User: Which surface of the target does this nanobody cover? The target is a DUF982 domain-containing protein from Mesorhizobium.

Target sequence: MQDQRFETPVRVALGKSGHTIYTVDRVAQAADILLNRWLASPGKKHTAARKACLSVLQRLGAVRHARKAFDEAAAEAGILVEHDPFG

Starting nanobody: QVQLVESGGGVVQPGRSLRLSCAASGFISGIDMMGWYRQAPGKQRELVARIDLGDGTTNYADSVKGRFTISRDNSKNTMYLQMNSLKPEDTAVYYCAARKLEPLGIEVVYWGQGTQVTVSS

Computed backbone of the complex, before any changes:
Amino acid sequence: MQDQRFETPVRVALGKSGHTIYTVDRVAQAADILLNRWLASPGKKHTAARKACLSVLQRLGAVRHARKAFDEAAAEAGILVEHDPFG
Amino acid sequence: QVQLVESGGGVVQPGRSLRLSCAASGFISGIDMMGWYRQAPGKQRELVARIDLGDGTTNYADSVKGRFTISRDNSKNTMYLQMNSLKPEDTAVYYCAARKLEPLGIEVVYWGQGTQVTVSS
Repeated sequence: MQDQRFETPVRVALGKSGHTIYTVDRVAQAADILLNRWLASPGKKHTAARKACLSVLQRLGAVRHARKAFDEAAAEAGILVEHDPFG
Repeated sequence: QVQLVESGGGVVQPGRSLRLSCAASGFISGIDMMGWYRQAPGKQRELVARIDLGDGTTNYADSVKGRFTISRDNSKNTMYLQMNSLKPEDTAVYYCAARKLEPLGIEVVYWGQGTQVTVSS
């Protein structure tokens, strides 16, 4: 399932001490991270990102909007990273 | 969960050698690439060397070509960096990294805590 791909990946640092970097390039992956791997308390941007991802999965929303919402949620949580070390 | 532990760092004189080790443990199935990165004070972390664990292909930063060699043990959970002809500019914290492909196609990169290498007279 490669449907609903982001224009460019969003990378997030998770796990203890930020030692684990996830490269996220699909709406389903972003949804999984928001629901199952998110370590910080959910804020407004986290809630918006979950809703945006769900909307895309239901074919009602735009992938670009879900990417932006996920990026903003990661920024709110302070976990955005710039570069893939192996990319 | 994957843990990476680096060892073998130290203080050495210019022209000498060190061998770094990176031991991987935990759920290591699915790791497809490993590498060494370094970060000198005031600088960004940079790639030193990486190895594809499937076909053995290696890549090196230009600054270390011919001096450093990345390898892995056939008993499989340890990667090495042989560092020869060390120079003061090689002084940095060296980090081991491993890439794993997880379900849903998510790429995950794990980092070690780092080991200090100091090249000084």

Expert: It covers a strand, the face of a helix and the C-terminal tail. The binder's CDR3 loop pairs backbone to backbone with the target's H19 to T23 and reaches Q29 and D32 on the helix, along with nearby R37. In the tail, target P85 and F86 lie against a mix of CDR and framework side chains. Numbering is sequential along each chain and follows no antibody scheme. All structures and binding outcomes here are computed, with no experiment behind them.

User: Is the V109Y design better, worse or the same at binding, with the starting nanobody as the baseline?

Expert: Worse, by prediction. The binder's V109, in CDR3, makes a backbone hydrogen bond with target I21 and rests against P85 and F86. With tyrosine, no reliable binding pose emerges. The ring may be awkward to fit between strand and tail, though there are no dependable new contacts to confirm that.

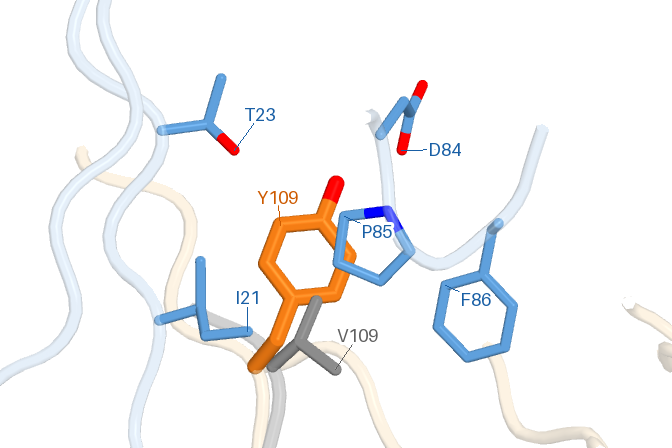
Binder replacement V109Y is shown with the old side chain in gray, the new one in orange, and target I21, T23, D84, P85 and F86 in blue. Only one of the repeated predictions is pictured each time, with dashes for its possible hydrogen bonds; the discussion ignores those that don't recur across predictions.

User: Does R50Y hurt binding?

Expert: No, predicted binding is essentially unchanged. R50, in the binder's CDR2, touches target F86 and hydrogen bonds to its backbone. Tyrosine keeps the packing and loses the bond, which suggests the bond contributes little. The baseline keeps R50.

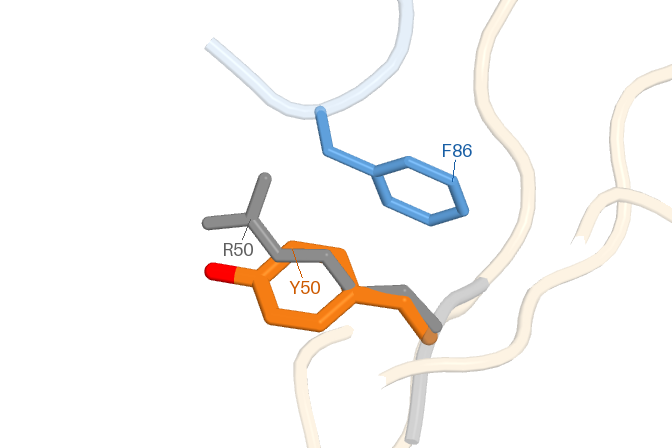
Binder replacement R50Y appears beside target F86.

User: Hypothetically, would G105R make this binder worse or better?

Expert: Neither, in the predictions. The binder's G105, in CDR3, hydrogen bonds to target Q29 through its backbone, and arginine does the same. It also puts a positive charge near the target's positive R26, with no evident net cost. G105 stays.

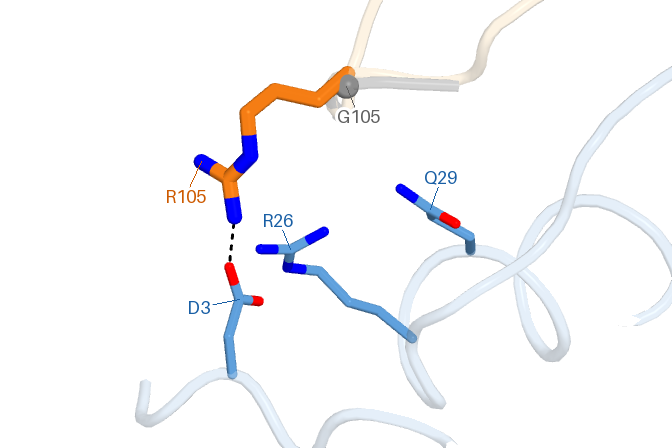
Binder replacement G105R is drawn with target D3, R26 and Q29.

User: Does R50K tend to improve binding or spoil it?

Expert: It is predicted to do neither. Lysine, long and positive like arginine, preserves both the packing against target F86 and the hydrogen bond to its backbone. Since tyrosine is also accepted, this position looks tolerant. The baseline is unchanged.

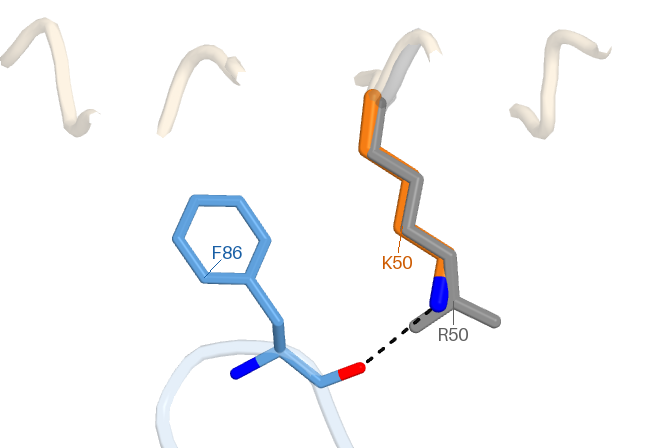
Binder replacement R50K is shown next to target F86.

User: Imagine a design that differs from the baseline only by R99Q. How does its affinity compare?

Expert: Its predicted affinity is much lower. The binder's R99, in CDR3, lies against target F86, and the glutamine design has no trustworthy pose. Arginine offers an aromatic ring a long side chain and a flat, positively charged end, so the shorter, neutral glutamine may lack the reach, the charge or both.

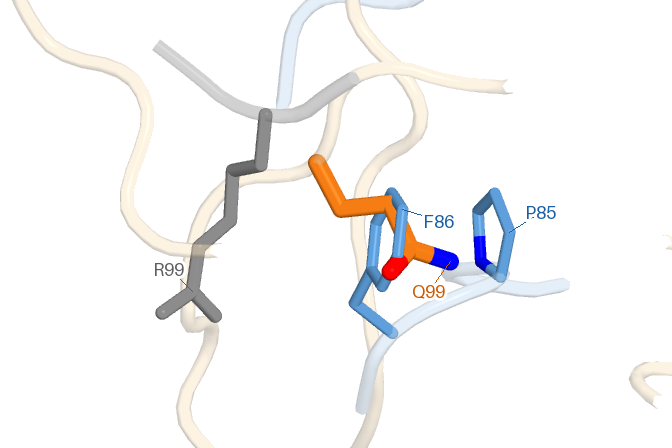
Binder replacement R99Q is laid onto the baseline's pose near target P85 and F86.

User: Is R99N better, worse or the same against the baseline?

Expert: Far worse, by prediction. Where arginine meets target F86, asparagine leaves the binder without a settled placement. It carries glutamine's amide on an even shorter chain and plausibly has the same shortcomings. R99 stays.

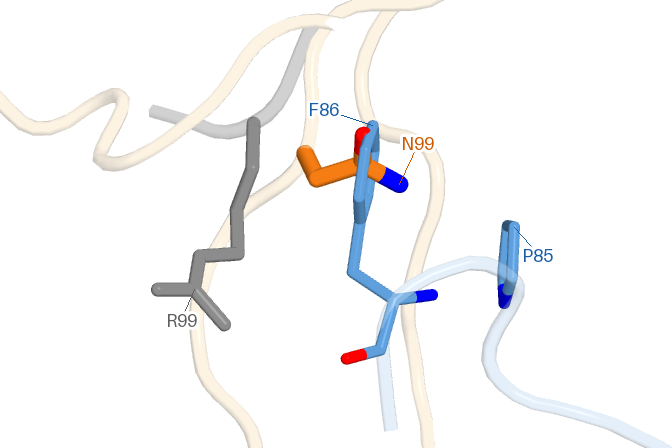
Binder replacement R99N is overlaid on the baseline's pose with target P85 and F86.

User: Does V109Q hurt binding?

Expert: No, it helps predicted binding greatly. Glutamine keeps valine's backbone bond with target I21 and its contact with F86. It trades packing against P85 for packing against I21 and adds a hydrogen bond to target D84. Elsewhere, binder L104 gains packing against target Q29. The likely advantage is a flexible side chain that lies along the strand while its amide reaches an acidic group on the tail. This design becomes the baseline.

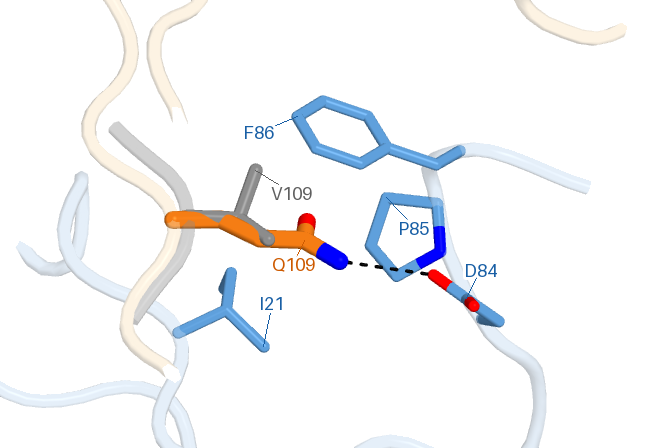
Binder replacement V109Q appears among target I21, D84, P85 and F86.

User: Would V108A make this new baseline worse at binding or better?

Expert: Better, in the predictions. Both valine and alanine at this CDR3 position touch target Y22, so the contacts alone do not explain the gain. Perhaps a small methyl group lets the paired backbones sit more comfortably beside the ring. A108 is carried forward with Q109.

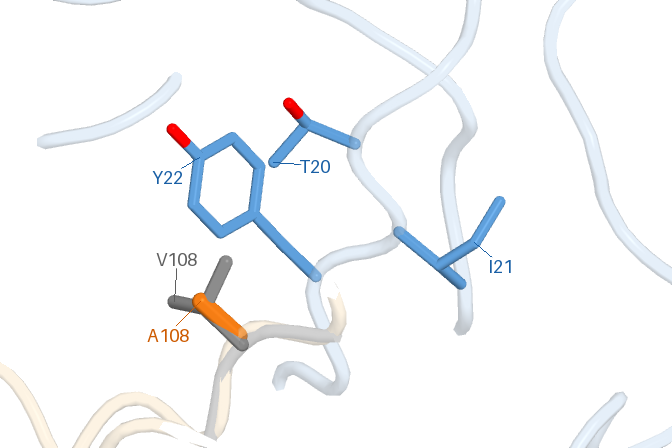
Binder replacement V108A is shown with target T20, I21 and Y22.

User: Does Q109Y tend to improve or spoil binding?

Expert: It is predicted to spoil it badly. Tyrosine retains the backbone bond with target I21 and the packing against I21 and F86, but the hydrogen bond to D84 disappears. That points to the value of glutamine's polar contact, although the ring's bulk may also count against it.

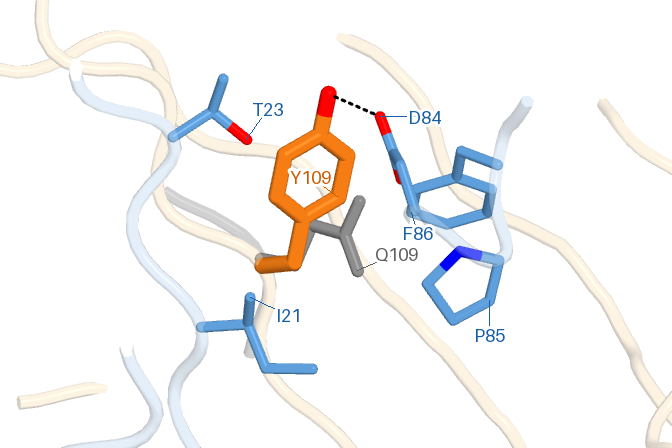
Binder replacement Q109Y is drawn with target I21, T23, D84, P85 and F86.

User: Suppose the only change from the baseline is Q109I. How does affinity compare?

Expert: It is expected to be much lower. Isoleucine keeps the backbone bond with target I21 and packs as valine does, against P85 and F86, but its hydrocarbon side chain cannot hydrogen bond to D84. Binder Y37 also loses a hydrogen bond to the backbone of target F86, and binder W111 loses contact with that residue, suggesting that the tail sits differently. Q109 stays.

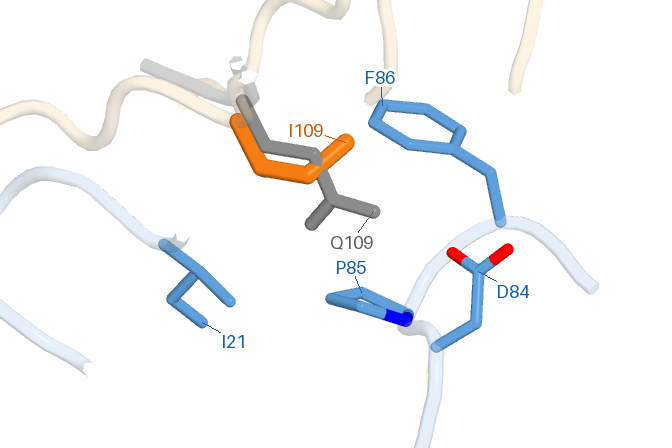
Binder replacement Q109I appears with target I21, D84, P85 and F86.

User: Is R99S better, worse or the same compared with the baseline?

Expert: Far worse, as computed. Serine is probably too short to stand in for arginine against target F86, and no reliable pose is found. The dependence on R99 appears to hold even with A108 and Q109 in the binder.

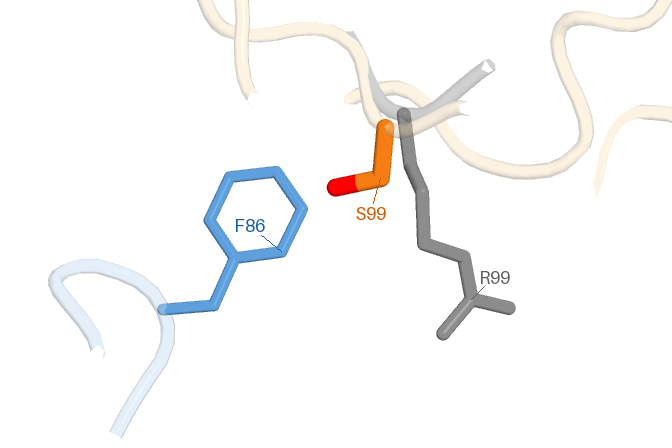
Binder replacement R99S is placed on the baseline's pose beside target F86.

User: Does A97W hurt binding?

Expert: Yes, it hurts predicted binding severely. The binder's A97, at the base of CDR3, touches target F86, whereas tryptophan makes no consistent contact with the target. Alanine probably leaves room for the phenylalanine ring, and a large indole may take that room away. The baseline keeps A97.

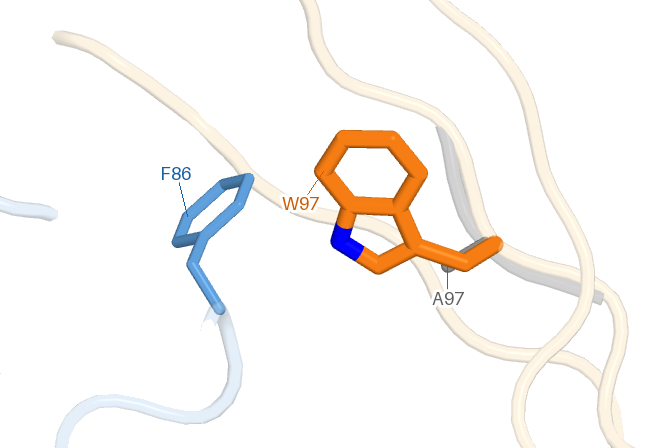
Binder replacement A97W is shown with target F86.

User: Hypothetically, would I106E make binding worse or better?

Expert: Much worse, by prediction. In the baseline, I106 of CDR3 nestles against target Y22, Q29 and I33, where strand meets helix. The glutamate design cannot be placed with confidence. A likely reason is the cost of burying a charge in a largely nonpolar patch close to the target's acidic D32.

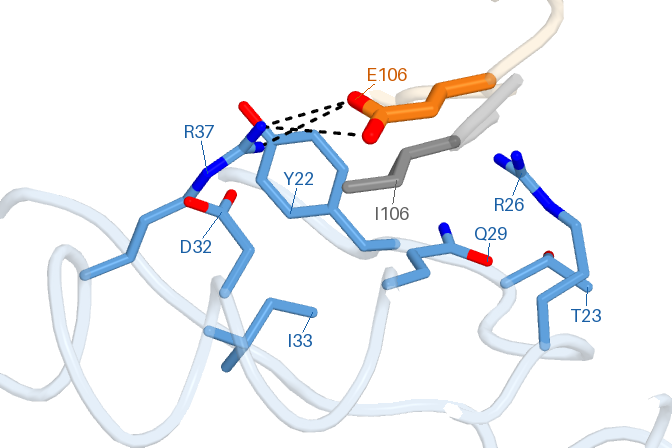
Binder replacement I106E is drawn among target residues including Y22, Q29, D32 and I33.

User: Does L101Y tend to improve binding or spoil it?

Expert: It tends to improve predicted binding. Neither leucine nor tyrosine at this CDR3 position holds a lasting contact with the target. Elsewhere, binder E107 gains a hydrogen bond to target T23, while binder Y37 loses its bond to the backbone of target F86. Tyrosine may act indirectly through the loop's shape, but the contacts do not settle the cause. Y101 joins A108 and Q109 in the baseline.

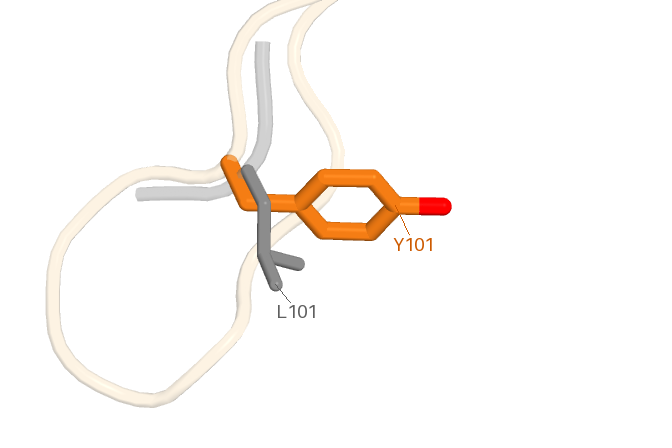
Binder replacement L101Y is shown with no target residue near enough to draw.

User: Imagine the baseline with only G105N added. How does its affinity compare?

Expert: Predicted affinity is roughly unchanged. In this baseline, G105 only grazes target Q29. Asparagine makes a backbone hydrogen bond to it, while binder I106 loses contact with target I33. These shifts may offset each other or simply be minor. G105 is retained.

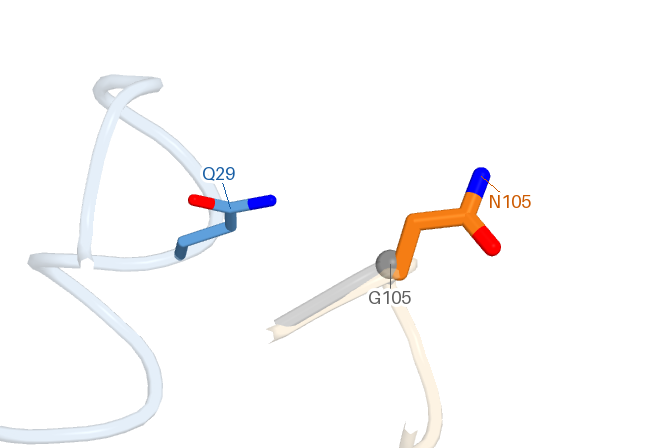
Binder replacement G105N appears beside target Q29.

User: Is E102Y better, worse or the same for binding?

Expert: Worse, in the predictions. The binder's E102, in CDR3, forms a salt bridge with target R37. Tyrosine instead leans on target Y22 and R37, while binder L104 gains contact with target A28 and binder I106 with target D32. The added packing apparently does not make up for the lost charge pair, so E102 stays.

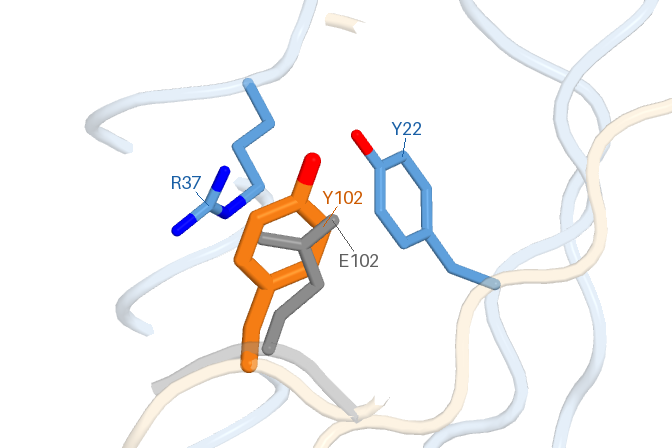
Binder replacement E102Y is shown with target Y22 and R37.

User: Does A108W hurt binding?

Expert: Yes, predicted binding suffers greatly. Alanine fits against target Y22, while tryptophan yields no dependable pose. Together with alanine's advantage over valine, this suggests that space beside the ring is tight.

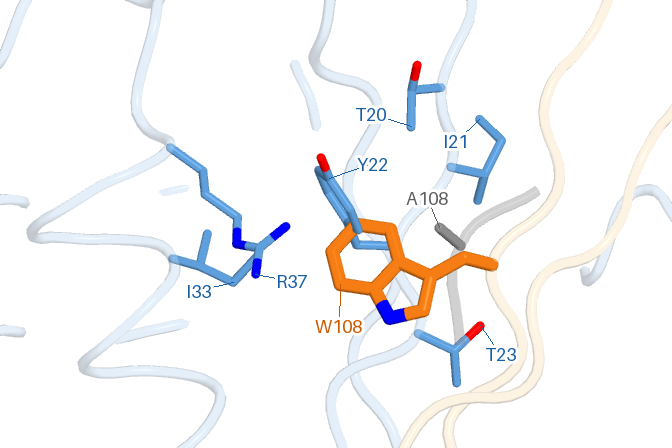
Binder replacement A108W is laid onto the baseline's pose among target residues including T20, Y22, I33 and R37.

User: Would Q109V make this binder worse or better?

Expert: Worse, by prediction. Restoring valine keeps the backbone bond with target I21 and the contact with F86, but shifts packing from I21 to P85 and gives up the hydrogen bond to D84. Binder Y37 gains packing against target P85 and a bond to its backbone, while binder W111 loses contact with target F86. Valine, isoleucine and tyrosine all lack the D84 bond and all trail glutamine, which supports a role for that bond. Q109 stays.

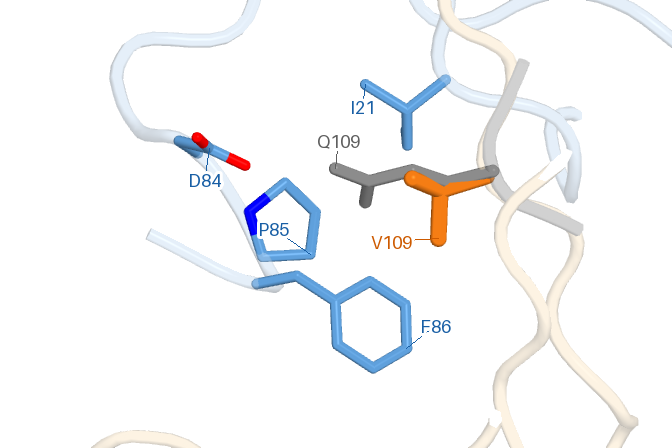
Binder replacement Q109V is drawn with target I21, D84, P85 and F86.

User: Which design is best overall?

Expert: The one carrying L101Y, V108A and V109Q. Its predicted binding is far better than that of the starting nanobody, and its interface is modelled with confidence.

Its sequence is: QVQLVESGGGVVQPGRSLRLSCAASGFISGIDMMGWYRQAPGKQRELVARIDLGDGTTNYADSVKGRFTISRDNSKNTMYLQMNSLKPEDTAVYYCAARKYEPLGIEAQYWGQGTQVTVSS

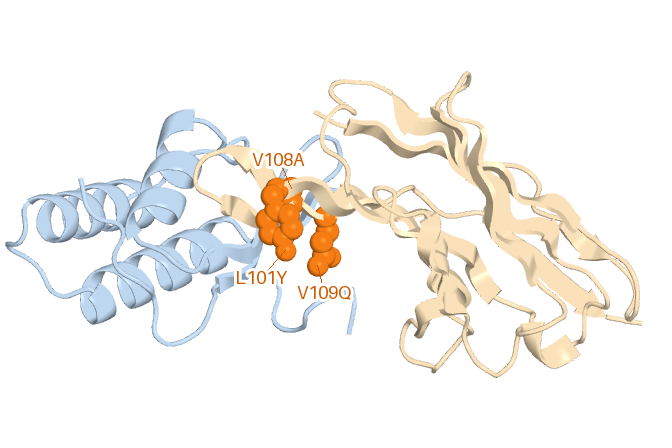
The whole final complex is shown with the target in pale blue, the binder in pale orange, and the side chains changed by L101Y, V108A and V109Q as orange spheres.

User: What does this target want from a binder?

Expert: The predictions favor a binder that pairs with the target's strand and cradles its tail. Binder E107, Q109 and W111 bond backbone to backbone with target T23, I21 and H19, while binder M33, Y37, A97, R99, Q109 and W111 gather around target F86.

On the binder, the favored side chains are glutamine at 109 to reach target D84, arginine at 99 against F86, and small alanines at 97 and 108. Nonpolar I106 suits the patch formed by target Y22, Q29 and I33, and acidic E102 suits target R37. Tyrosine is preferred to leucine at binder position 101, apparently indirectly, and positions 50 and 105 tolerate the replacements tried.

The predictions argue against bulky rings at 97 or 108, shorter neutral residues at 99, a negative charge at 106, trading the salt bridge at 102 for packing, and hydrophobic or aromatic substitutes for glutamine at 109.